Target, a peptidase inhibitor family I36 protein from Streptosporangiales: MNGIVRRVSLTVAGAAVAAGVTVPVSAAHADEPLPCPRIFGVLCVFTGPNGHGELRLFRHEEQFLAPPVRSAQNQSPLPWCLYRDPGFNGEHREIDRGQTIGDLGFHAHSARPGNCPA

Starting antibody Fv: VH: QVHLVQSGAEVKEPGSSVTVSCKASGGTFDKIAISWVRQAPGQGLEWMGGIVPIVDFATSAQRFQGRVTFTADESTTTVYMDLSSLRSDDTAVYYCARNGEPDNPWGRGGSGSDFASWGQGTLVTVSS VL: EIVMTQSPATLSLSSGERATLSCRASRSVGTTVAWYQQKPGQAPRLLIYDTSKRATGFSARFAGSGSGTEFTLTISSLQSEDSAIYYCQQSLRSSPPTFGQGTKVEIK

Co-folded model of the target and the binder:
């Protein structure tokens, strides 16, 4: 098992933009954390509590989050469910539409849109 | 201060496409979302969608899905709106706009979009 | 989609009078309302954000208030340069941003 691979890769220059999976933010300038951008339709997740650490953005489910995440802001019209384990398993926490959660209470390794299971 | 400068006015035929550019200068490009808002003659404002250039992410309002594409070029600090299948009711001034500086990781004032800076607008006229 | 409804459509007042512009949301938007001023031939200009926070470059004559579904922009002593169309906008994170249809303020 390799250690956590930090993917602070840049590449925004001249690229056509497709919605969906985001890449790690700028590798050439990875000194300053990004806030959740003020754009509708995404789930923002962060590796640290209270929006600290590395930002990732999702529109679609993610079966494996690495590094795992501790906080989230739901800027989408759907609830999301964040899970402790990959593949939507283990302890979970629901994040309602527009909700901000500063500490999930665990490190989440997967996420998908929709309510958490009962 | 961020300045947003847009490309010039366009006259287009129905069924064609248009590209409007929006160059950001005088600030950082890498921490912002750029939205597009249009205004038909004598009417109000309508959000079309936007782009977060640094993370290669774009979204559109539902009524424009399938017709609008947003792209960015970091090397020139420019974003682009491409609108296809033009029709006469697409005649409008098209604005790019960006949010104010966030004051915490959750955004400015803790809530959604406020458009703090606007381009000068680009009139797109679709002849009938 | 959250509908923002402004009233009145036109507000015609003398210089020095107090202008009151109303904006109603079709459902609660908390305090996520902004106001914009737009003069003829110009882009909109952010005036108020988060209901009551004034943007740089506007005098204390401009004040915003409200919460939930009812919001107000007040201009305490109307001046000739305040003649413009004013738009409200909700920015609830769970919704696409939407704008009211505008209130035109005129000086008699």
């Amino acid at each position: 098992m390799n250690g956590i691979v930090r993917r602070v890769s840049l590449t925004v220059a001249g690229a056509a933009v497709a919605a969906g999976v985001t890449v790690p933010v700028s590798a050439a300038h990875a000194d300053e954390p990004l806030p959740c951008p003020r754009i509708f339709g995404v789930l923002c997740v962060f590796t640290g509590p209270n929006g600290h650490g590395e930002l990732r953005l999702f529109r679609h489910e993610e079966q494996f989050l690495a590094p795992p995440v501790r906080s989230a802001q739901n800027q989408s019209p759907l609830p999301w469910c964040l899970y402790r384990d990959p593949g939507f398993n283990g302890e979970h926490r629901e994040i309602d539409r527009g909700q901000t959660i500063g500490d999930l209470g665990f490190h989440a390794h997967s996420a998908r849109p929709g309510n958490c299971p009962a | 201060q961020v300045h947003l400068v847009q490309s010039g006015a366009e006259v287009k035929e129905p069924g064609s496409s248009v590209t409007v550019s929006c160059k950001a200068s005088g600030g950082t490009f890498d921490k912002i979302a750029i939205s597009w808002v249009r205004q038909a003659p004598g009417q109000g404002l309508e959000w079309m969608g936007g782009i977060v250039p640094i993370v290669d992410f774009a979204t559109s309002a539902q009524r424009f899905q399938g017709r609008v594409t947003f792209t960015a070029d970091e090397s020139t600090t420019t974003v682009y709106m491409d609108l296809s299948s033009l029709r006469s009711d697409d005649t409008a001034v098209y604005y790019c706009a960006r949010n104010g500086e966030p004051d915490n990781p959750w955004g400015r004032g803790g809530s959604g979009s406020d458009f703090a800076s606007w381009g000068q607008g680009t009139l797109v006229t679709v002849s009938s | 989609e959250i509908v923002m409804t402004q009233s009145p459509a036109t507000l015609s007042l003398s210089s020095g009078e107090r202008a009151t512009l109303s904006c109603r949301a079709s459902r609660s938007v908390g305090t996520t309302v902004a106001w914009y001023q737009q003069k003829p031939g110009q882009a909109p200009r952010l005036l108020i954000y988060d209901t009551s926070k004034r943007a740089t470059g506007f005098s204390a004559r401009f004040a915003g208030s409200g919460s939930g579904t009812e919001f107000t922009l007040t201009i305490s002593s109307l001046q000739s340069e305040d003649s413009a169309i004013y738009y409200c906008q909700q920015s609830l994170r769970s919704s696409p941003p939407t704008f009211g249809q505008g209130t035109k303020v005129e000086i008699k």

The site centres on the target loop Pro37-Arg38-Ile39-Phe40, flanked by target Leu57 and Arg59 under heavy-chain CDR-H2, and target Gln73, Gln75 and Arg97 under light-chain CDR-L3. Numbering is sequential along each chain. All structures and binding outcomes here are predicted, not measured.

Step 1 introduces heavy-chain Gly50Pro and Ser111Asp, and predicted affinity is far lower. Proline presses against target Ile39, which glycine only grazed, while position 111 remains marginal to target Arg38. The pose moves, losing contacts with target Leu34, Arg38 and Ile39. Crowding at position 50 is one possible cause.

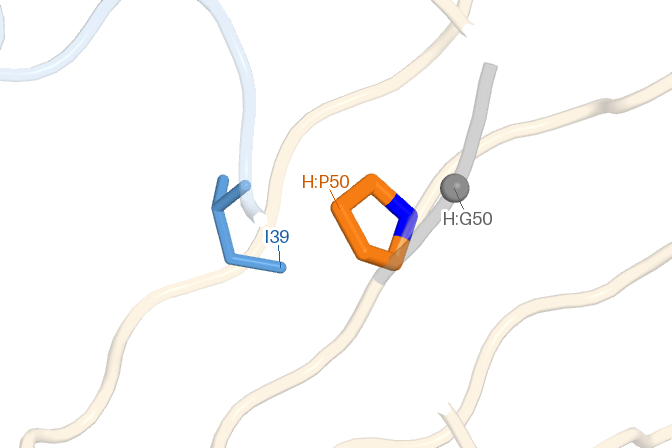
Heavy-chain Gly50Pro beside target Ile39, with the old residue gray, the new one orange and the target blue. The close-ups each come from a single predicted structure, whose polar contacts are dashed; only those that persist from model to model count as bonds in the text.

In step 2, heavy-chain Asn99Lys and Pro105Leu are predicted to weaken binding. Lysine lies against target Arg38 as asparagine did, possibly an unwelcome pairing of positive charges. Leucine loses proline's faint touch on target Pro35, and heavy-chain Trp106 leaves target Phe46 and Asn50.

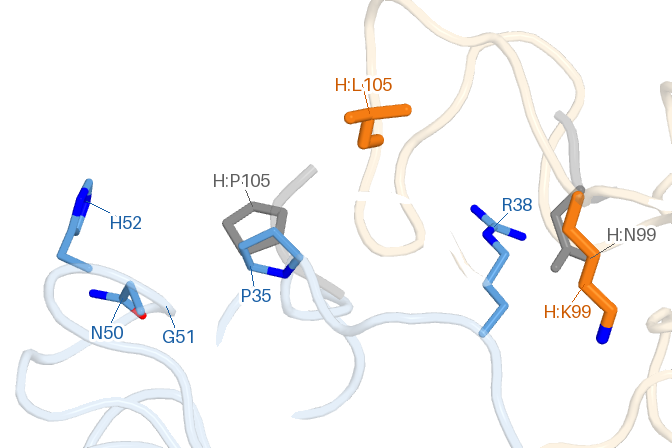
Heavy-chain Asn99Lys and Pro105Leu with target Pro35, Arg38 and Asn50.

Step 3 pairs heavy-chain Gly50Asp with Asp114Asn, and predicted binding is reduced. Position 50 now sets a carboxylate against hydrophobic target Ile39, while position 114 gives up its salt bridge to target Arg38. Either could account for the loss.

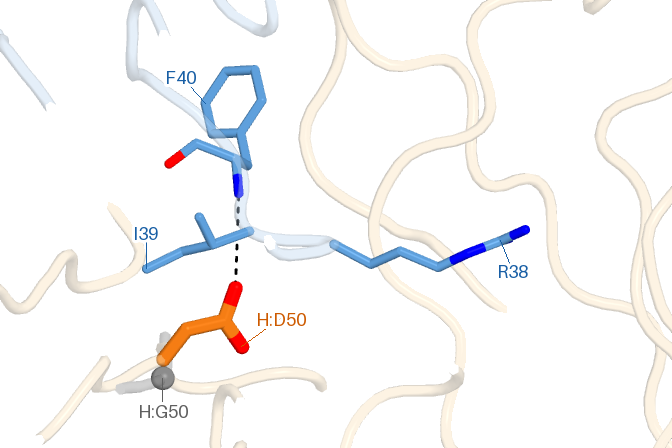
Heavy-chain Gly50Asp with target Arg38, Ile39 and Phe40.

With heavy-chain Phe57Trp and light-chain Pro96Leu in step 4, predicted affinity decreases. Tryptophan keeps phenylalanine's contacts with target Val42, Leu57 and Arg59 and also reaches Phe40, but leucine loses proline's hold on that ring. Heavy-chain Val52 and Thr59 slip off target Ile39, suggesting a poorer fit around the loop.

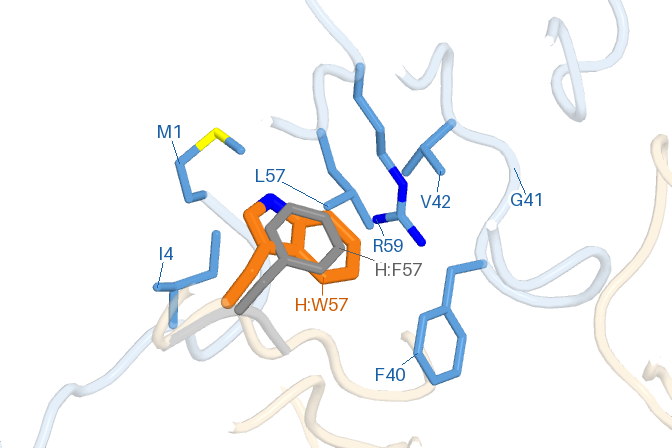
Heavy-chain Phe57Trp with target Phe40, Val42, Leu57 and Arg59.

Step 5, heavy-chain Gly50Thr with Pro105Ser, is predicted to be very damaging. Threonine fills space beside target Ile39, serine drops the light contact with target Pro35, and the antibody shifts. Crowding at position 50 is again plausible. The starting sequence remains the working design.

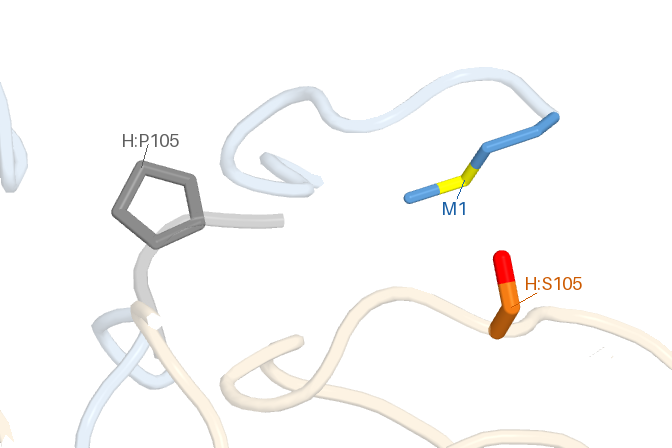
Heavy-chain Pro105Ser near target Met1, with the old binder overlaid on the new pose.

Step 6 makes heavy-chain Glu101Asp and Gly107Glu, and predicted affinity increases. Neither position holds a steady target contact before or after. Heavy-chain Val52 gains target Leu57, while contacts with target Leu34, Phe46 and Asn50 disappear. The same exchanges accompany steps 2 and 5, so the contacts do not explain the gain. Both mutations enter the working design.

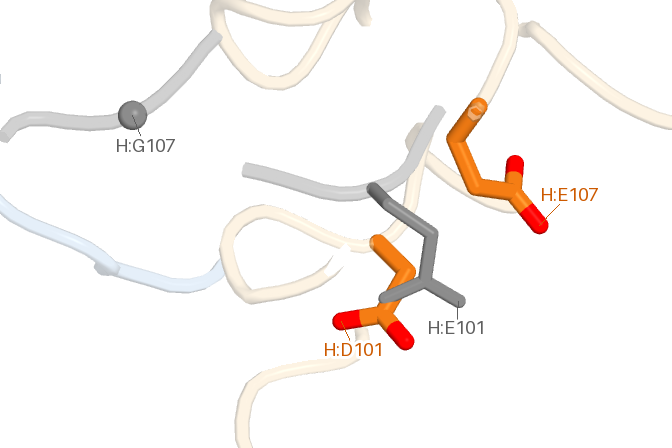
Heavy-chain Glu101Asp and Gly107Glu, with the old binder overlaid on the new pose and no target residue near enough to draw.

In step 7, heavy-chain Phe57Ile and light-chain Arg93Leu are predicted to strengthen binding. The old arginine sat close to the like charge of target Arg38. Leucine instead rests against that residue, keeps target Gln73 and Gln75, and adds Gly98. Isoleucine retains target Leu57 and Arg59 but releases Ile39 and Val42, and heavy-chain Thr59 gains a hydrogen bond to the target Phe40 backbone. Relief of repulsion probably contributes, though neither mutation is tested alone. Both carry forward.

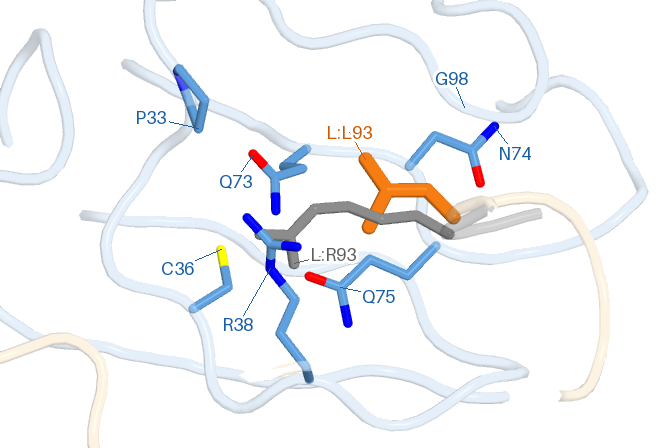
Light-chain Arg93Leu with target Arg38, Gln73, Gln75 and Gly98.

Step 8 combines heavy-chain Gly50Glu and light-chain Pro96Val, and predicted binding is sharply reduced. No reliable pose emerges, so the new contacts are unknown. The original residues faced target Ile39 and Phe40, a hydrophobic pair that probably accommodates glutamate poorly.

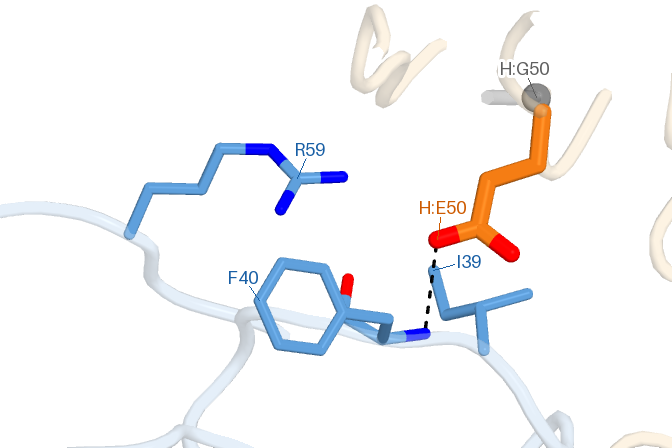
Heavy-chain Gly50Glu with target Ile39, Phe40 and Arg59.

Light-chain Ser94Pro and Pro96Ala, in step 9, give much lower predicted affinity. Serine had rested on target Arg97 and proline on target Phe40, but the variant cannot be placed with confidence. Since proline restricts the backbone, relocating it may reshape CDR-L3.

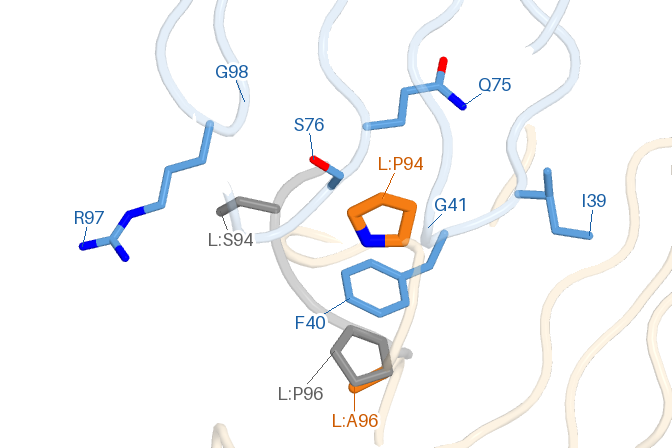
Light-chain Ser94Pro and Pro96Ala overlaid on the earlier pose, with target Phe40 and Arg97.

Step 10 tries light-chain Ser94Gly and Ser95Asp, leaving predicted binding essentially unchanged. Position 95 goes from brushing target Phe40 to a salt bridge with target Arg97. However, glycine only skims Arg97 where serine packed against it, and light-chain Arg27 comes near that same positive charge. These effects may cancel, and the pair is not kept.

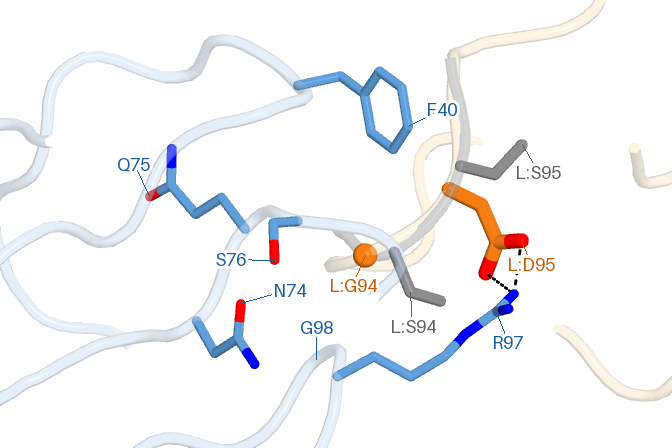
Light-chain Ser94Gly and Ser95Asp with target Phe40, Gln75 and Arg97.

In step 11, heavy-chain Ala33Leu and light-chain Ser95Arg are predicted to weaken binding greatly. Leucine extends alanine's contact with target Ile39 to Arg38, while heavy-chain Ile57 loses target Arg59. The new arginine approaches target Arg97, where aspartate formed a salt bridge. Repulsion is a likely cost, and bulk at position 33 may add to it.

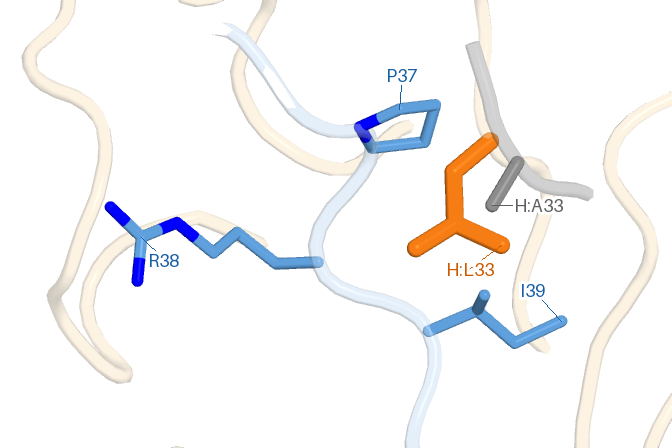
Heavy-chain Ala33Leu with target Pro37, Arg38 and Ile39.

Step 12 brings light-chain Leu93Gln and Ser95Gly, and predicted affinity is lower. Glutamine retains target Arg38 and Gln75 but loses Gln73 and Gly98. Glycine, like serine, hardly meets target Phe40. Thinner packing or a looser loop may outweigh a new hydrogen bond from heavy-chain Asn99 to the target Arg38 backbone.

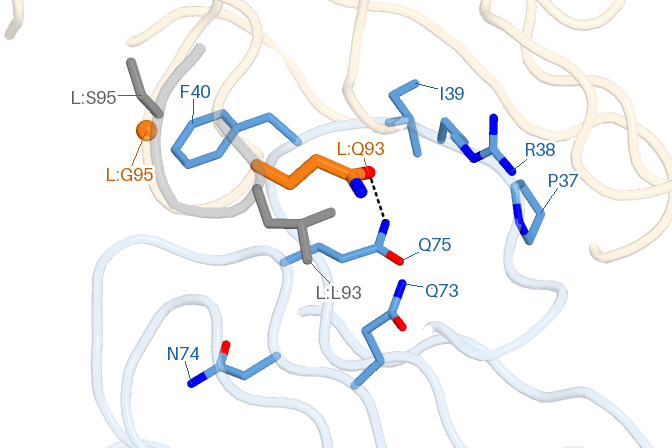
Light-chain Leu93Gln and Ser95Gly with target Arg38, Phe40, Gln73 and Gln75.

With heavy-chain Ile57Val and Asp103Asn in step 13, predicted binding is improved. Valine still covers target Leu57 and Arg59, and position 103 loses its slight touch on target Pro35. In the shifted pose, the backbones of heavy-chain Gly100 and Gly110 hydrogen-bond to target Arg38. The smaller side chain, the removed charge or both may let CDR-H3 settle around that arginine. Both join the working design.

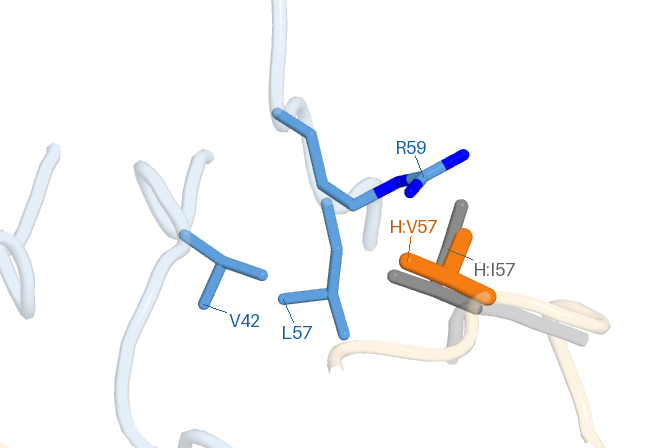
Heavy-chain Ile57Val with target Val42, Leu57 and Arg59, the old binder overlaid on the new pose.

Step 14, heavy-chain Gly110Gln with light-chain Gly30Val, is predicted to be tolerated, with no clear gain. Glutamine preserves the hydrogen bond to target Arg38, as suits a bond made by the backbone, and position 30 still has no steady contact. Added contacts elsewhere with target Pro35, Pro37 and Arg38 bring no evident benefit, and the working design stands.

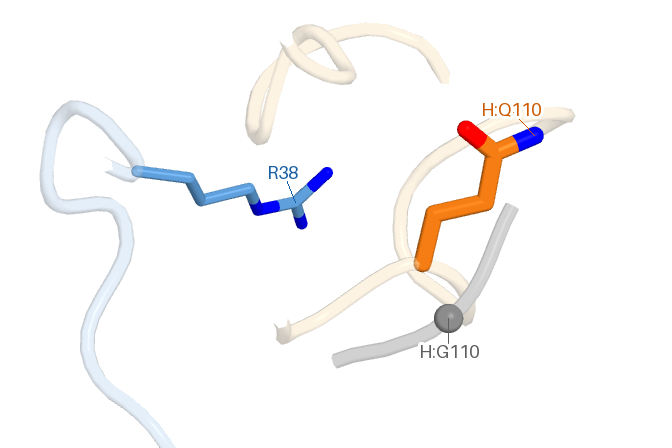
Heavy-chain Gly110Gln with target Arg38.

Step 15 introduces heavy-chain Gly50Leu and light-chain Ser94Ala, and predicted affinity decreases steeply. The old residues met target Ile39 and Arg97, respectively, but the new complex is too uncertain to read. Because step 10 tolerates losing Ser94, bulk at position 50 is the likelier cause.

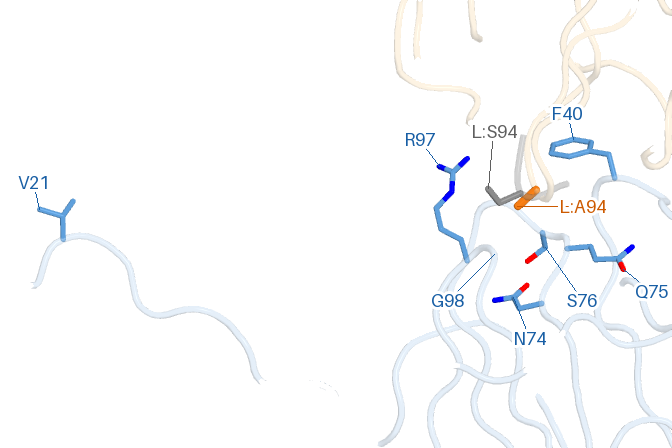
Light-chain Ser94Ala with target Phe40, Gln75 and Arg97.

In step 16, heavy-chain Gly100Ser and light-chain Thr31Ser leave predicted affinity about the same. Position 100 loses its hydrogen bond to target Arg38, while heavy-chain Asn99 and Ser113 gain bonds to that residue's backbone, perhaps compensating. Light-chain position 31 has no steady contact either way. Neither mutation is retained.

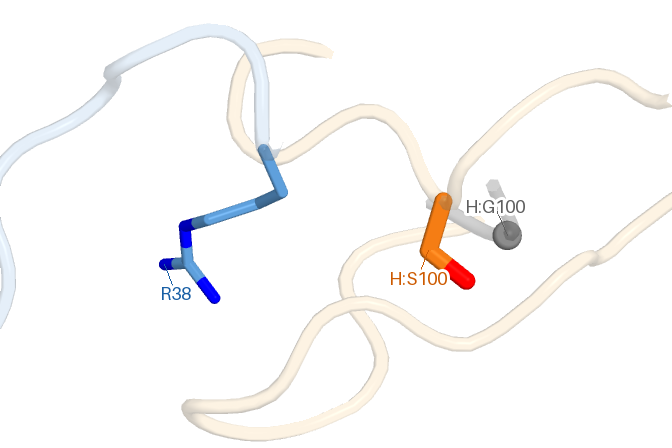
Heavy-chain Gly100Ser with target Arg38.

The best design overall is the one from step 13: VH: QVHLVQSGAEVKEPGSSVTVSCKASGGTFDKIAISWVRQAPGQGLEWMGGIVPIVDVATSAQRFQGRVTFTADESTTTVYMDLSSLRSDDTAVYYCARNGDPNNPWERGGSGSDFASWGQGTLVTVSS VL: EIVMTQSPATLSLSSGERATLSCRASRSVGTTVAWYQQKPGQAPRLLIYDTSKRATGFSARFAGSGSGTEFTLTISSLQSEDSAIYYCQQSLLSSPPTFGQGTKVEIK

It carries heavy-chain Phe57Val, Glu101Asp, Asp103Asn and Gly107Glu, plus light-chain Arg93Leu. Its predicted affinity is far higher than at the start, and its interface is modelled confidently.

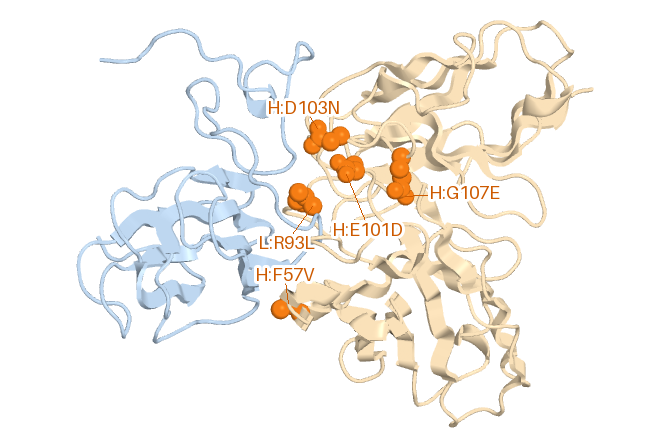
The final complex, with the target pale blue, the binder pale orange and side chains that differ from the start as orange spheres.

The predictions favor a binder that fits closely around target Arg38, Ile39 and Phe40. Arg38 takes backbone hydrogen bonds from heavy-chain Gly100, Gly110 and Gly112, with uncharged heavy-chain Asn99 and light-chain Leu93 alongside. Target Ile39 meets compact, nonpolar heavy-chain Ala33 and Val52. Target Phe40 rests against heavy-chain Trp47 and light-chain Pro96, with heavy-chain Thr59 bonding to its backbone. On the flanks, valines at heavy-chain 55 and 57 suit the surface formed by target Leu55, Leu57 and Arg59, and light-chain Ser94 suits target Arg97.

The predictions also favor keeping heavy-chain Gly50 and light-chain Pro96: every variant replacing either fares worse, although each carries a second mutation. They argue against added bulk beside target Ile39, and against positive charge at heavy-chain 99 or light-chain 93 and 95, which face the target's arginines.